The target was the oxygen-independent coproporphyrinogen III oxidase of Gammaproteobacteria, possibly a single domain of it.

Target sequence: MLRGLRLSADDALRAELIQQLMCQGRADVAALAQRHAIDFATYFHDELQALAPLCADGLADYRDGTIQATARGRPLLRLIAMCFDRYLRQPAQPAPYSRAI

Starting antibody Fv, with heavy (HC) and light (LC) chains each numbered sequentially: VH: DVQLQESGPSLVKPSQTLSLTCSVTGDSSNLILWSWIRKFPGNRLEYMGYVDFAGYTEYNPSLKSRISITRDTSKNQYYLDLNSVTTEDTATYYCANLHYGYWGQGTLVTVSA VL: DIVLTQSPATLSVTPGNSVSLSCRASQSVSSYLHWYQQKSHESPRLLIKAASTRLSGIPSRFSGSGSGTDFTLSINSVETEDFGMYFCQQSLASPPTFGGGTKLEIK

Predicted complex (target, then binder):
Amino acid sequence: MLRGLRLSADDALRAELIQQLMCQGRADVAALAQRHAIDFATYFHDELQALAPLCADGLADYRDGTIQATARGRPLLRLIAMCFDRYLRQPAQPAPYSRAI
Amino acid sequence: DVQLQESGPSLVKPSQTLSLTCSVTGDSSNLILWSWIRKFPGNRLEYMGYVDFAGYTEYNPSLKSRISITRDTSKNQYYLDLNSVTTEDTATYYCANLHYGYWGQGTLVTVSA
Amino acid sequence: DIVLTQSPATLSVTPGNSVSLSCRASQSVSSYLHWYQQKSHESPRLLIKAASTRLSGIPSRFSGSGSGTDFTLSINSVETEDFGMYFCQQSLASPPTFGGGTKLEIK
């Protein structure tokens, strides 16, 4: 709990999702959406748009109500989780040469 | 420019399945979500459900026992099936990407004997 | 389900005057409230996203305000092309829901 500030419902939701990804390498987003009474894809549209290229690159799987880092994505959990951080939007990333490998 | 267009029958008999196709043309590379919405006589709009880029679906609980939304990404087409229709399912049906505000033209489907 | 109540149901206005349309949610939707215009025989047109963000191509006479449960769409100096139906829609809670609409008509 932050001293002097009350976490919004949005802050609590994002913190729970990020914590599951960072600590477990996976998040049960169907269960999270149900507990928070949100429509996951419409609530997190922009975040899922940022996640889609990570899925295409084989770093994360999004299926069956679960987001999960792949073996290739485990070293990059912070990159995957940061898709859902409203305060730390990464700038448009250059198309790095290493991503093609 | 992205274009969405609904197609399918305009008349369906009660107890049958209503089947509609949404065809997407233009540069749709930034779209990750495809929704179906219907508008009843009297201007009431109802969100029906979506399918996303990973094939995940969510449905309005009021329709969950009767609805299926599927896709064929090779054709860039998205499908609505609504089973066991009644006259209360008479509506104009839209496919849409709600985030960017892209809507098809809508197709009126009448359910009558 | 979150109920969105729009008022008034019908709003008659002389072109050139300004109006405000109300949308009230049965529980907080934060800023996940969107405004659409629908003219006869046309598809809905998204005007305002996330309570106050006007989409590209939408005239500056349209503006949105509010958060939580009370939201307003304002149209400054209504033009004849503005007449039609206006809907609000929330995307915070499942399922997403629409308001019943306000008809904006010529006085």

All structures were modelled, and every gain, loss or retention of binding was computed rather than measured.

Round 1 introduced HC p.Tyr100Arg in CDR-H3, which probably left the antibody binding just as tightly, by prediction. The tyrosine had rested against target His45 and hydrogen-bonded to target Gln49, whereas the arginine found no lasting partner. Those contacts seemed dispensable, and the starting design remained the parent.

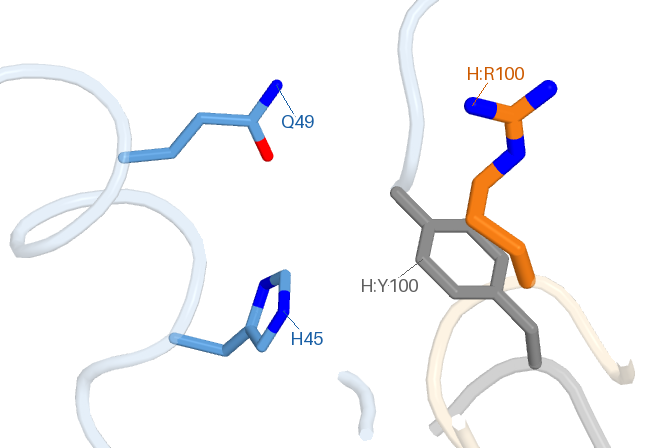
HC p.Tyr100Arg beside target His45 and Gln49, with the old side chain gray, the new one orange and target residues blue. Throughout, dashed lines are the polar contacts of just the one model drawn; only those that persist from model to model count as bonds in the text.

Round 2 paired HC p.Ser28Thr in CDR-H1 with LC p.Tyr32Phe in CDR-L1, and was expected to strengthen the complex. HC position 28 made no persistent contact as either residue, and the LC ring lay against target Tyr43 with or without its hydroxyl. The pose shifted, but the contacts did not explain the gain or single out either substitution. Both passed into the new parent.

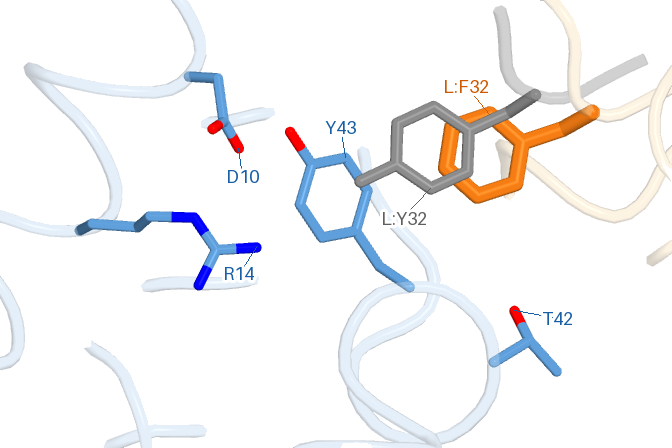
LC p.Tyr32Phe with target Asp10, Arg14, Thr42 and Tyr43.

Carrying HC p.Ala54Val in CDR-H2, the round 3 complex appeared less stable in the model than the parent. The alanine had sat against Tyr62 on a target strand, and with valine no reliable pose emerged. A branched side chain may have been too bulky there, though without a trustworthy structure that remained a guess. Alanine stayed.

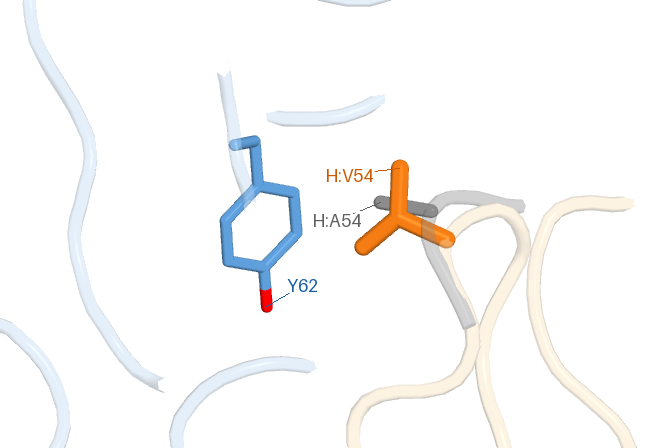
HC p.Ala54Val next to target Tyr62.

In the round 4 variant, LC p.Ser30Arg in CDR-L1, predicted recognition of the target was better. Serine had made no sustained contact, but arginine both lay against target Tyr43 and hydrogen-bonded to it. Its length and polar tip plausibly let it engage a residue beyond serine's reach. Elsewhere, HC His99 picked up a hydrogen bond to target Asp46, while HC Asn30 lost its backbone bond to target Gln49. This became the parent.

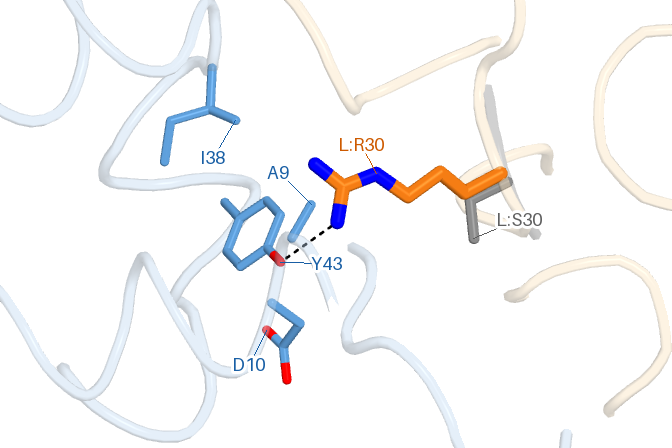
LC p.Ser30Arg with target Ala9, Asp10, Ile38 and Tyr43.

Round 5 combined HC p.Asn30Leu in CDR-H1 with LC p.Ser91His in CDR-L3, and the modelled antibody probably bound less tightly. HC Asn30 had hydrogen-bonded to target Gln49, which leucine could do only through its backbone. LC His91 kept the serine's backbone bond to target Thr42. Either the missing amide or the added bulk could have been responsible, and neither substitution was kept.

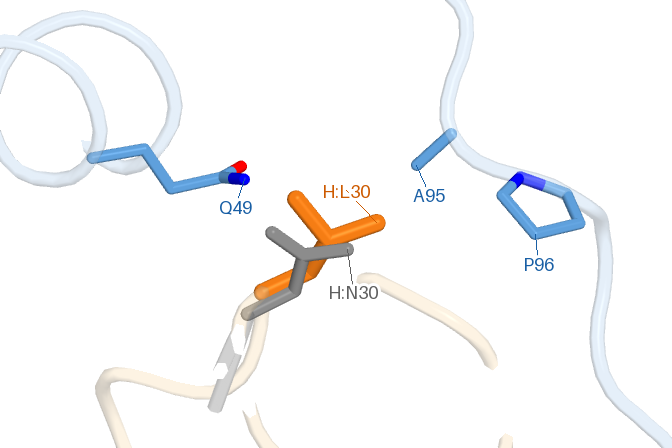
HC p.Asn30Leu with target Gln49, Ala95 and Pro96.

HC p.Tyr100Phe, in round 6, was expected to leave the complex about as strong as before. Removing the hydroxyl removed the hydrogen bond to target Gln49, and the ring held no regular contact. As with arginine, that bond appeared to be worth little. The parent kept its tyrosine.

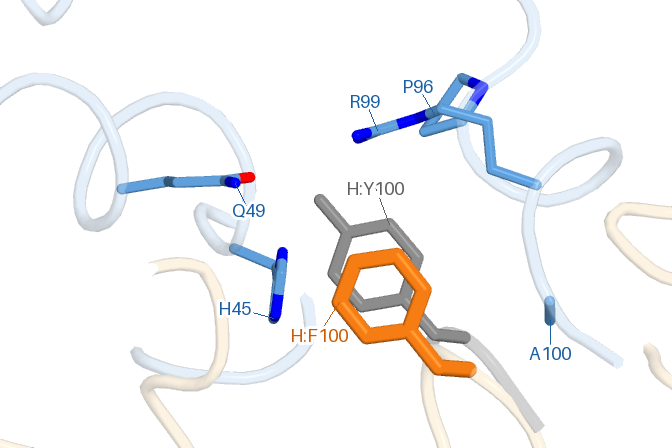
HC p.Tyr100Phe with target His45, Gln49, Pro96, Arg99 and Ala100.

With LC p.Ser91Phe and LC p.Leu92Val together in CDR-L3, the computed complex of round 7 looked far less stable than the parent. Phe91 lost the backbone hydrogen bond to target Thr42 and only grazed that residue. Val92 preserved the main-chain bond to target Asp39 but gave up leucine's packing against target Ile38 and Tyr43. HC Asn30 recovered its backbone bond to target Gln49, evidently without making up the difference. Enlarging one side chain while shortening its neighbour may have spoiled the loop's fit, and the pair was dropped.

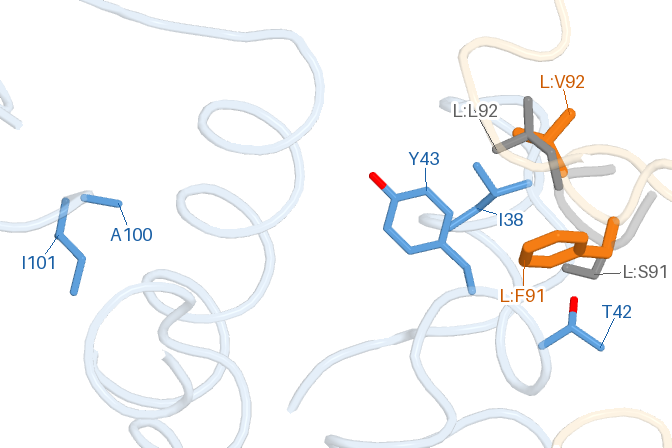
LC p.Ser91Phe and p.Leu92Val with target Ile38, Thr42, Tyr43, Ala100 and Ile101.

In round 8, HC p.Glu58Asn in CDR-H2 gave better predicted recognition. The glutamate had placed its negative charge close to Asp39, on a target loop, whereas the neutral asparagine hydrogen-bonded to that aspartate. Relief of the repulsion was the likeliest explanation, and the substitution joined the parent.

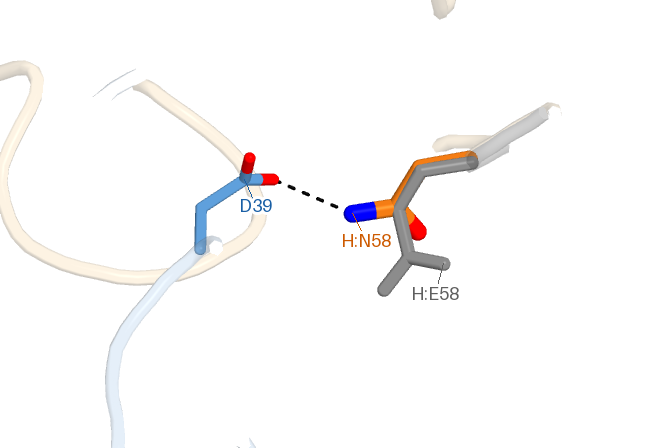
HC p.Glu58Asn beside target Asp39.

Round 9 tested LC p.Leu55Met in CDR-L2, which probably left modelled binding about as tight. Neither hydrophobic side chain stayed in touch with the target, and although the pose moved, the parent was retained.

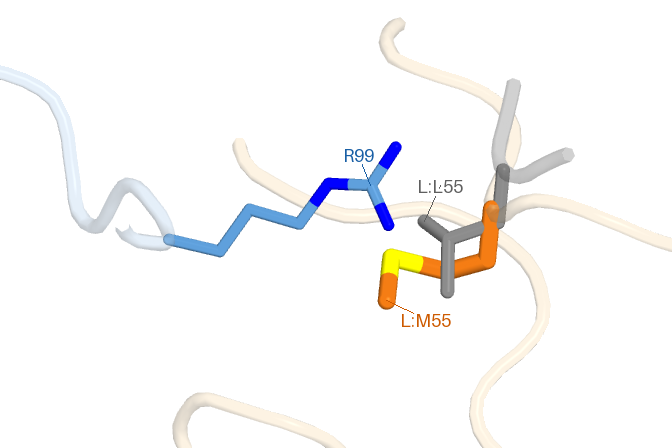
LC p.Leu55Met with target Arg99.

Round 10 brought HC p.Asn58Phe, expected to leave the strength of the complex essentially unchanged. Phenylalanine merely brushed target Asp39, forfeiting the hydrogen bond. HC Asn30 also lost its bond to target Gln49, and HC Asp52 its packing on target Tyr62. That such a different neutral residue did as well suggested that the gain in round 8 came mainly from removing the charge. Asparagine was kept.

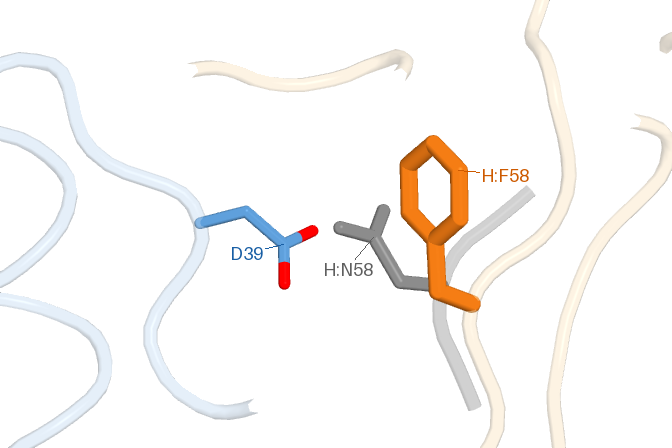
HC p.Asn58Phe beside target Asp39.

Carrying LC p.Leu92Arg, the round 11 model appeared about as stable as the parent. Arginine maintained both the main-chain bond to target Asp39 and the packing on target Tyr43, and added a hydrogen bond to the backbone of target Ala37. LC Arg30 also came to rest against target Asp10, forming a salt bridge. The extra polar contacts brought no clear benefit, perhaps because they only repaid the cost of shedding water, so leucine remained.

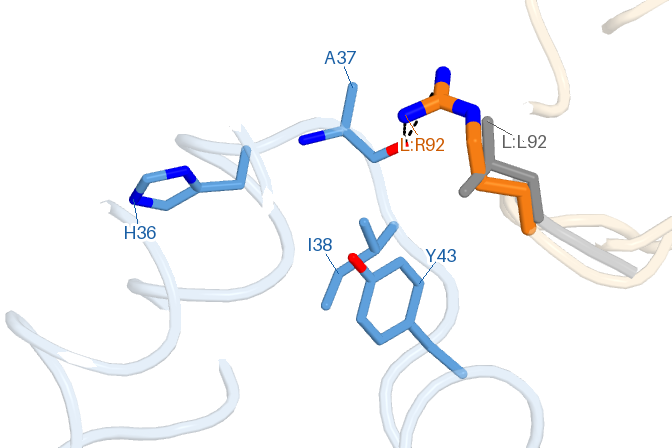
LC p.Leu92Arg with target His36, Ala37, Ile38 and Tyr43.

In round 12, LC p.Leu92Val on its own gave poorer predicted recognition. Valine still bonded to target Asp39 through the main chain and still touched target Tyr43, but nearby LC Ser94 lost its hydrogen bond to that aspartate. Leucine and arginine are both longer and unbranched at the beta carbon, so valine's shape may have seated the loop less well. It could thus have accounted for part of the loss in round 7, and was again discarded.

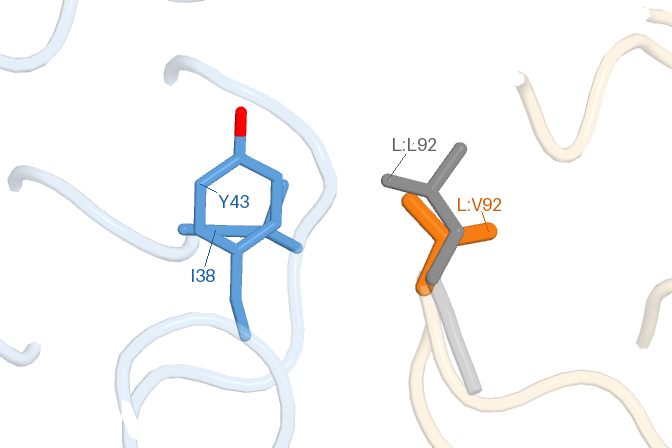
LC p.Leu92Val with target Ile38 and Tyr43.

Round 13 made LC p.Pro96Lys in CDR-L3, and the antibody probably bound more tightly, according to the calculation. Proline had scarcely reached target Asp39 and Thr42. Lysine formed a salt bridge with the aspartate, and both packed against and hydrogen-bonded to the threonine. Three HC hydrogen bonds disappeared, from Asn30, Asn58 and His99 to target Gln49, Asp39 and Asp46 respectively. Pairing the aspartate with a positive charge apparently outweighed them, and this variant became the parent.

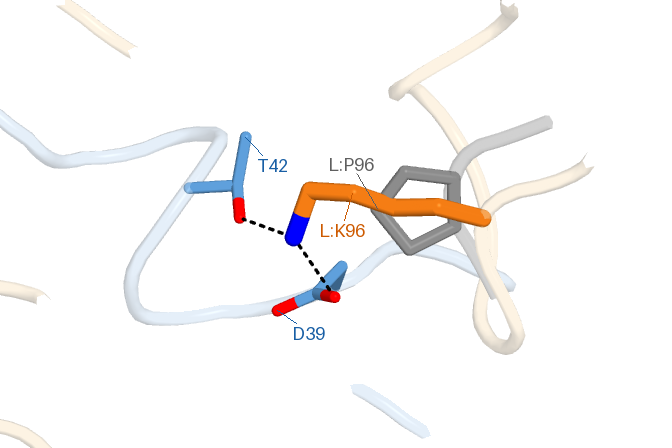
LC p.Pro96Lys with target Asp39 and Thr42.

Round 14 repeated LC p.Leu55Met on the new parent, and was expected to leave the complex much as it was. Again neither residue engaged the target, consistent with a position outside the interface, and leucine stayed.

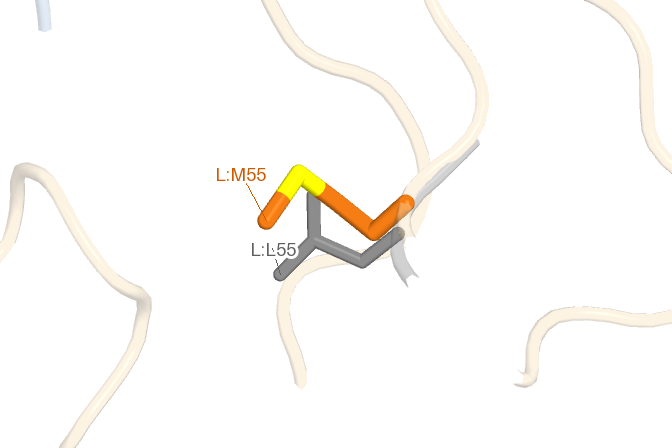
LC p.Leu55Met, with no target residue near enough to be drawn.

With LC p.Arg30Lys in CDR-L1 and LC p.Ser94Leu in CDR-L3, the predicted complex of round 15 appeared less stable than the parent. Lysine preserved the charge but neither of arginine's interactions with target Tyr43. Leucine replaced serine's hydrogen bond to target Asp39 with simple packing, putting a hydrocarbon beside a carboxylate. Both were plausible liabilities, but their shares could not be separated, and neither was carried forward.

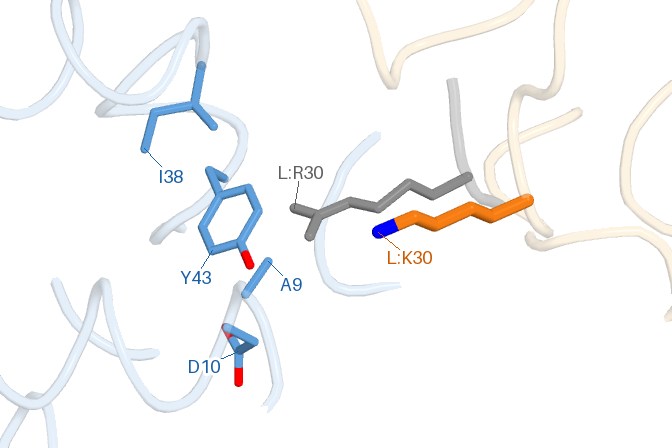
LC p.Arg30Lys with target Ala9, Asp10, Ile38 and Tyr43.

In the HC p.Asp52Asn variant of round 16, computed recognition was intact. This CDR-H2 residue kept its hydrogen bond to target Tyr62, though it no longer packed against it. HC Phe53 gained contact with target Cys55 and HC His99 a hydrogen bond to target His45, while HC Tyr56 left target Gly65. The charge therefore seemed unnecessary, but with nothing gained overall the parent stood.

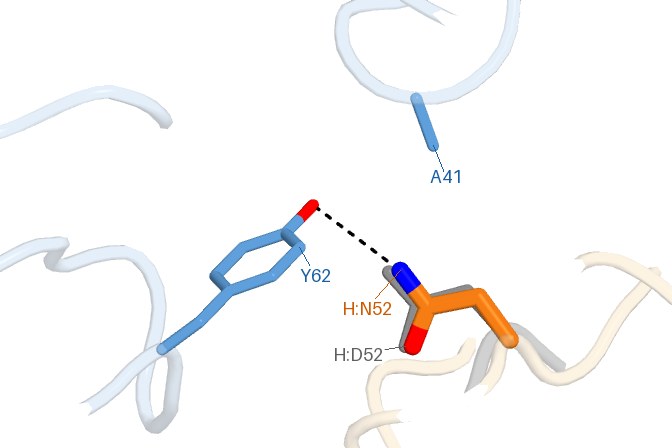
HC p.Asp52Asn with target Ala41 and Tyr62.

Round 17 introduced HC p.Tyr50Ser in CDR-H2, which probably left predicted binding about as tight. Tyrosine had hydrogen-bonded to target Asp39 and lain against it and Ala41, and serine kept none of this. LC Ser94 also exchanged its hydrogen bond to the aspartate for packing. The contacts did not explain why so much could be lost so cheaply. Tyrosine was retained.

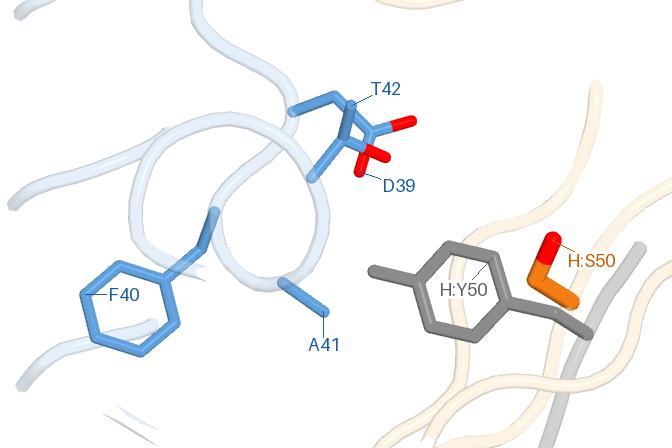
HC p.Tyr50Ser with target Asp39, Phe40, Ala41 and Thr42.

The best design was therefore that of round 13, carrying HC p.Ser28Thr and p.Glu58Asn with LC p.Ser30Arg, p.Tyr32Phe and p.Pro96Lys. It was predicted to bind far better than the starting antibody, with a confidently modelled interface.

Final sequence: VH: DVQLQESGPSLVKPSQTLSLTCSVTGDTSNLILWSWIRKFPGNRLEYMGYVDFAGYTNYNPSLKSRISITRDTSKNQYYLDLNSVTTEDTATYYCANLHYGYWGQGTLVTVSA VL: DIVLTQSPATLSVTPGNSVSLSCRASQSVRSFLHWYQQKSHESPRLLIKAASTRLSGIPSRFSGSGSGTDFTLSINSVETEDFGMYFCQQSLASPKTFGGGTKLEIK

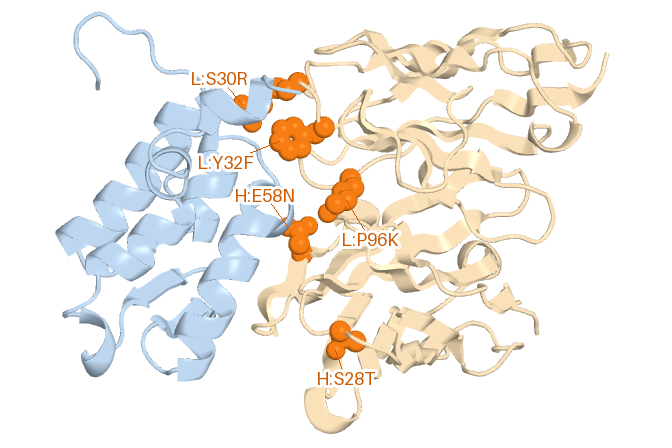
The final complex, with the target pale blue, the antibody pale orange and side chains that differ from the start as orange spheres.

Overall, the predictions favored a binder that catered to target Asp39, Thr42 and Tyr43. Around the aspartate, that meant lysine at LC 96, which also engaged the threonine, and a neutral residue at HC 58. Around the tyrosine, it meant arginine at LC 30 and leucine or arginine at LC 92, alongside LC Phe32. Serine at LC 91 and 94 looked prudent, though both were only changed in pairs.

On the HC side, Ile32 and Leu33 covered the target helix at Ala41, His45, Leu48 and Gln49, and Phe53 lay against target Leu48, Ala52 and Tyr62, but none of the three was varied. Beside target Tyr62, the models preferred a small residue at HC 54 and accepted either acid or amide at HC 52. HC 50, HC 100 and LC 55 tolerated the replacements tried. The things to avoid were a negative charge facing target Asp39, valine at HC 54 or LC 92 and, less certainly, bulky rings at LC 91.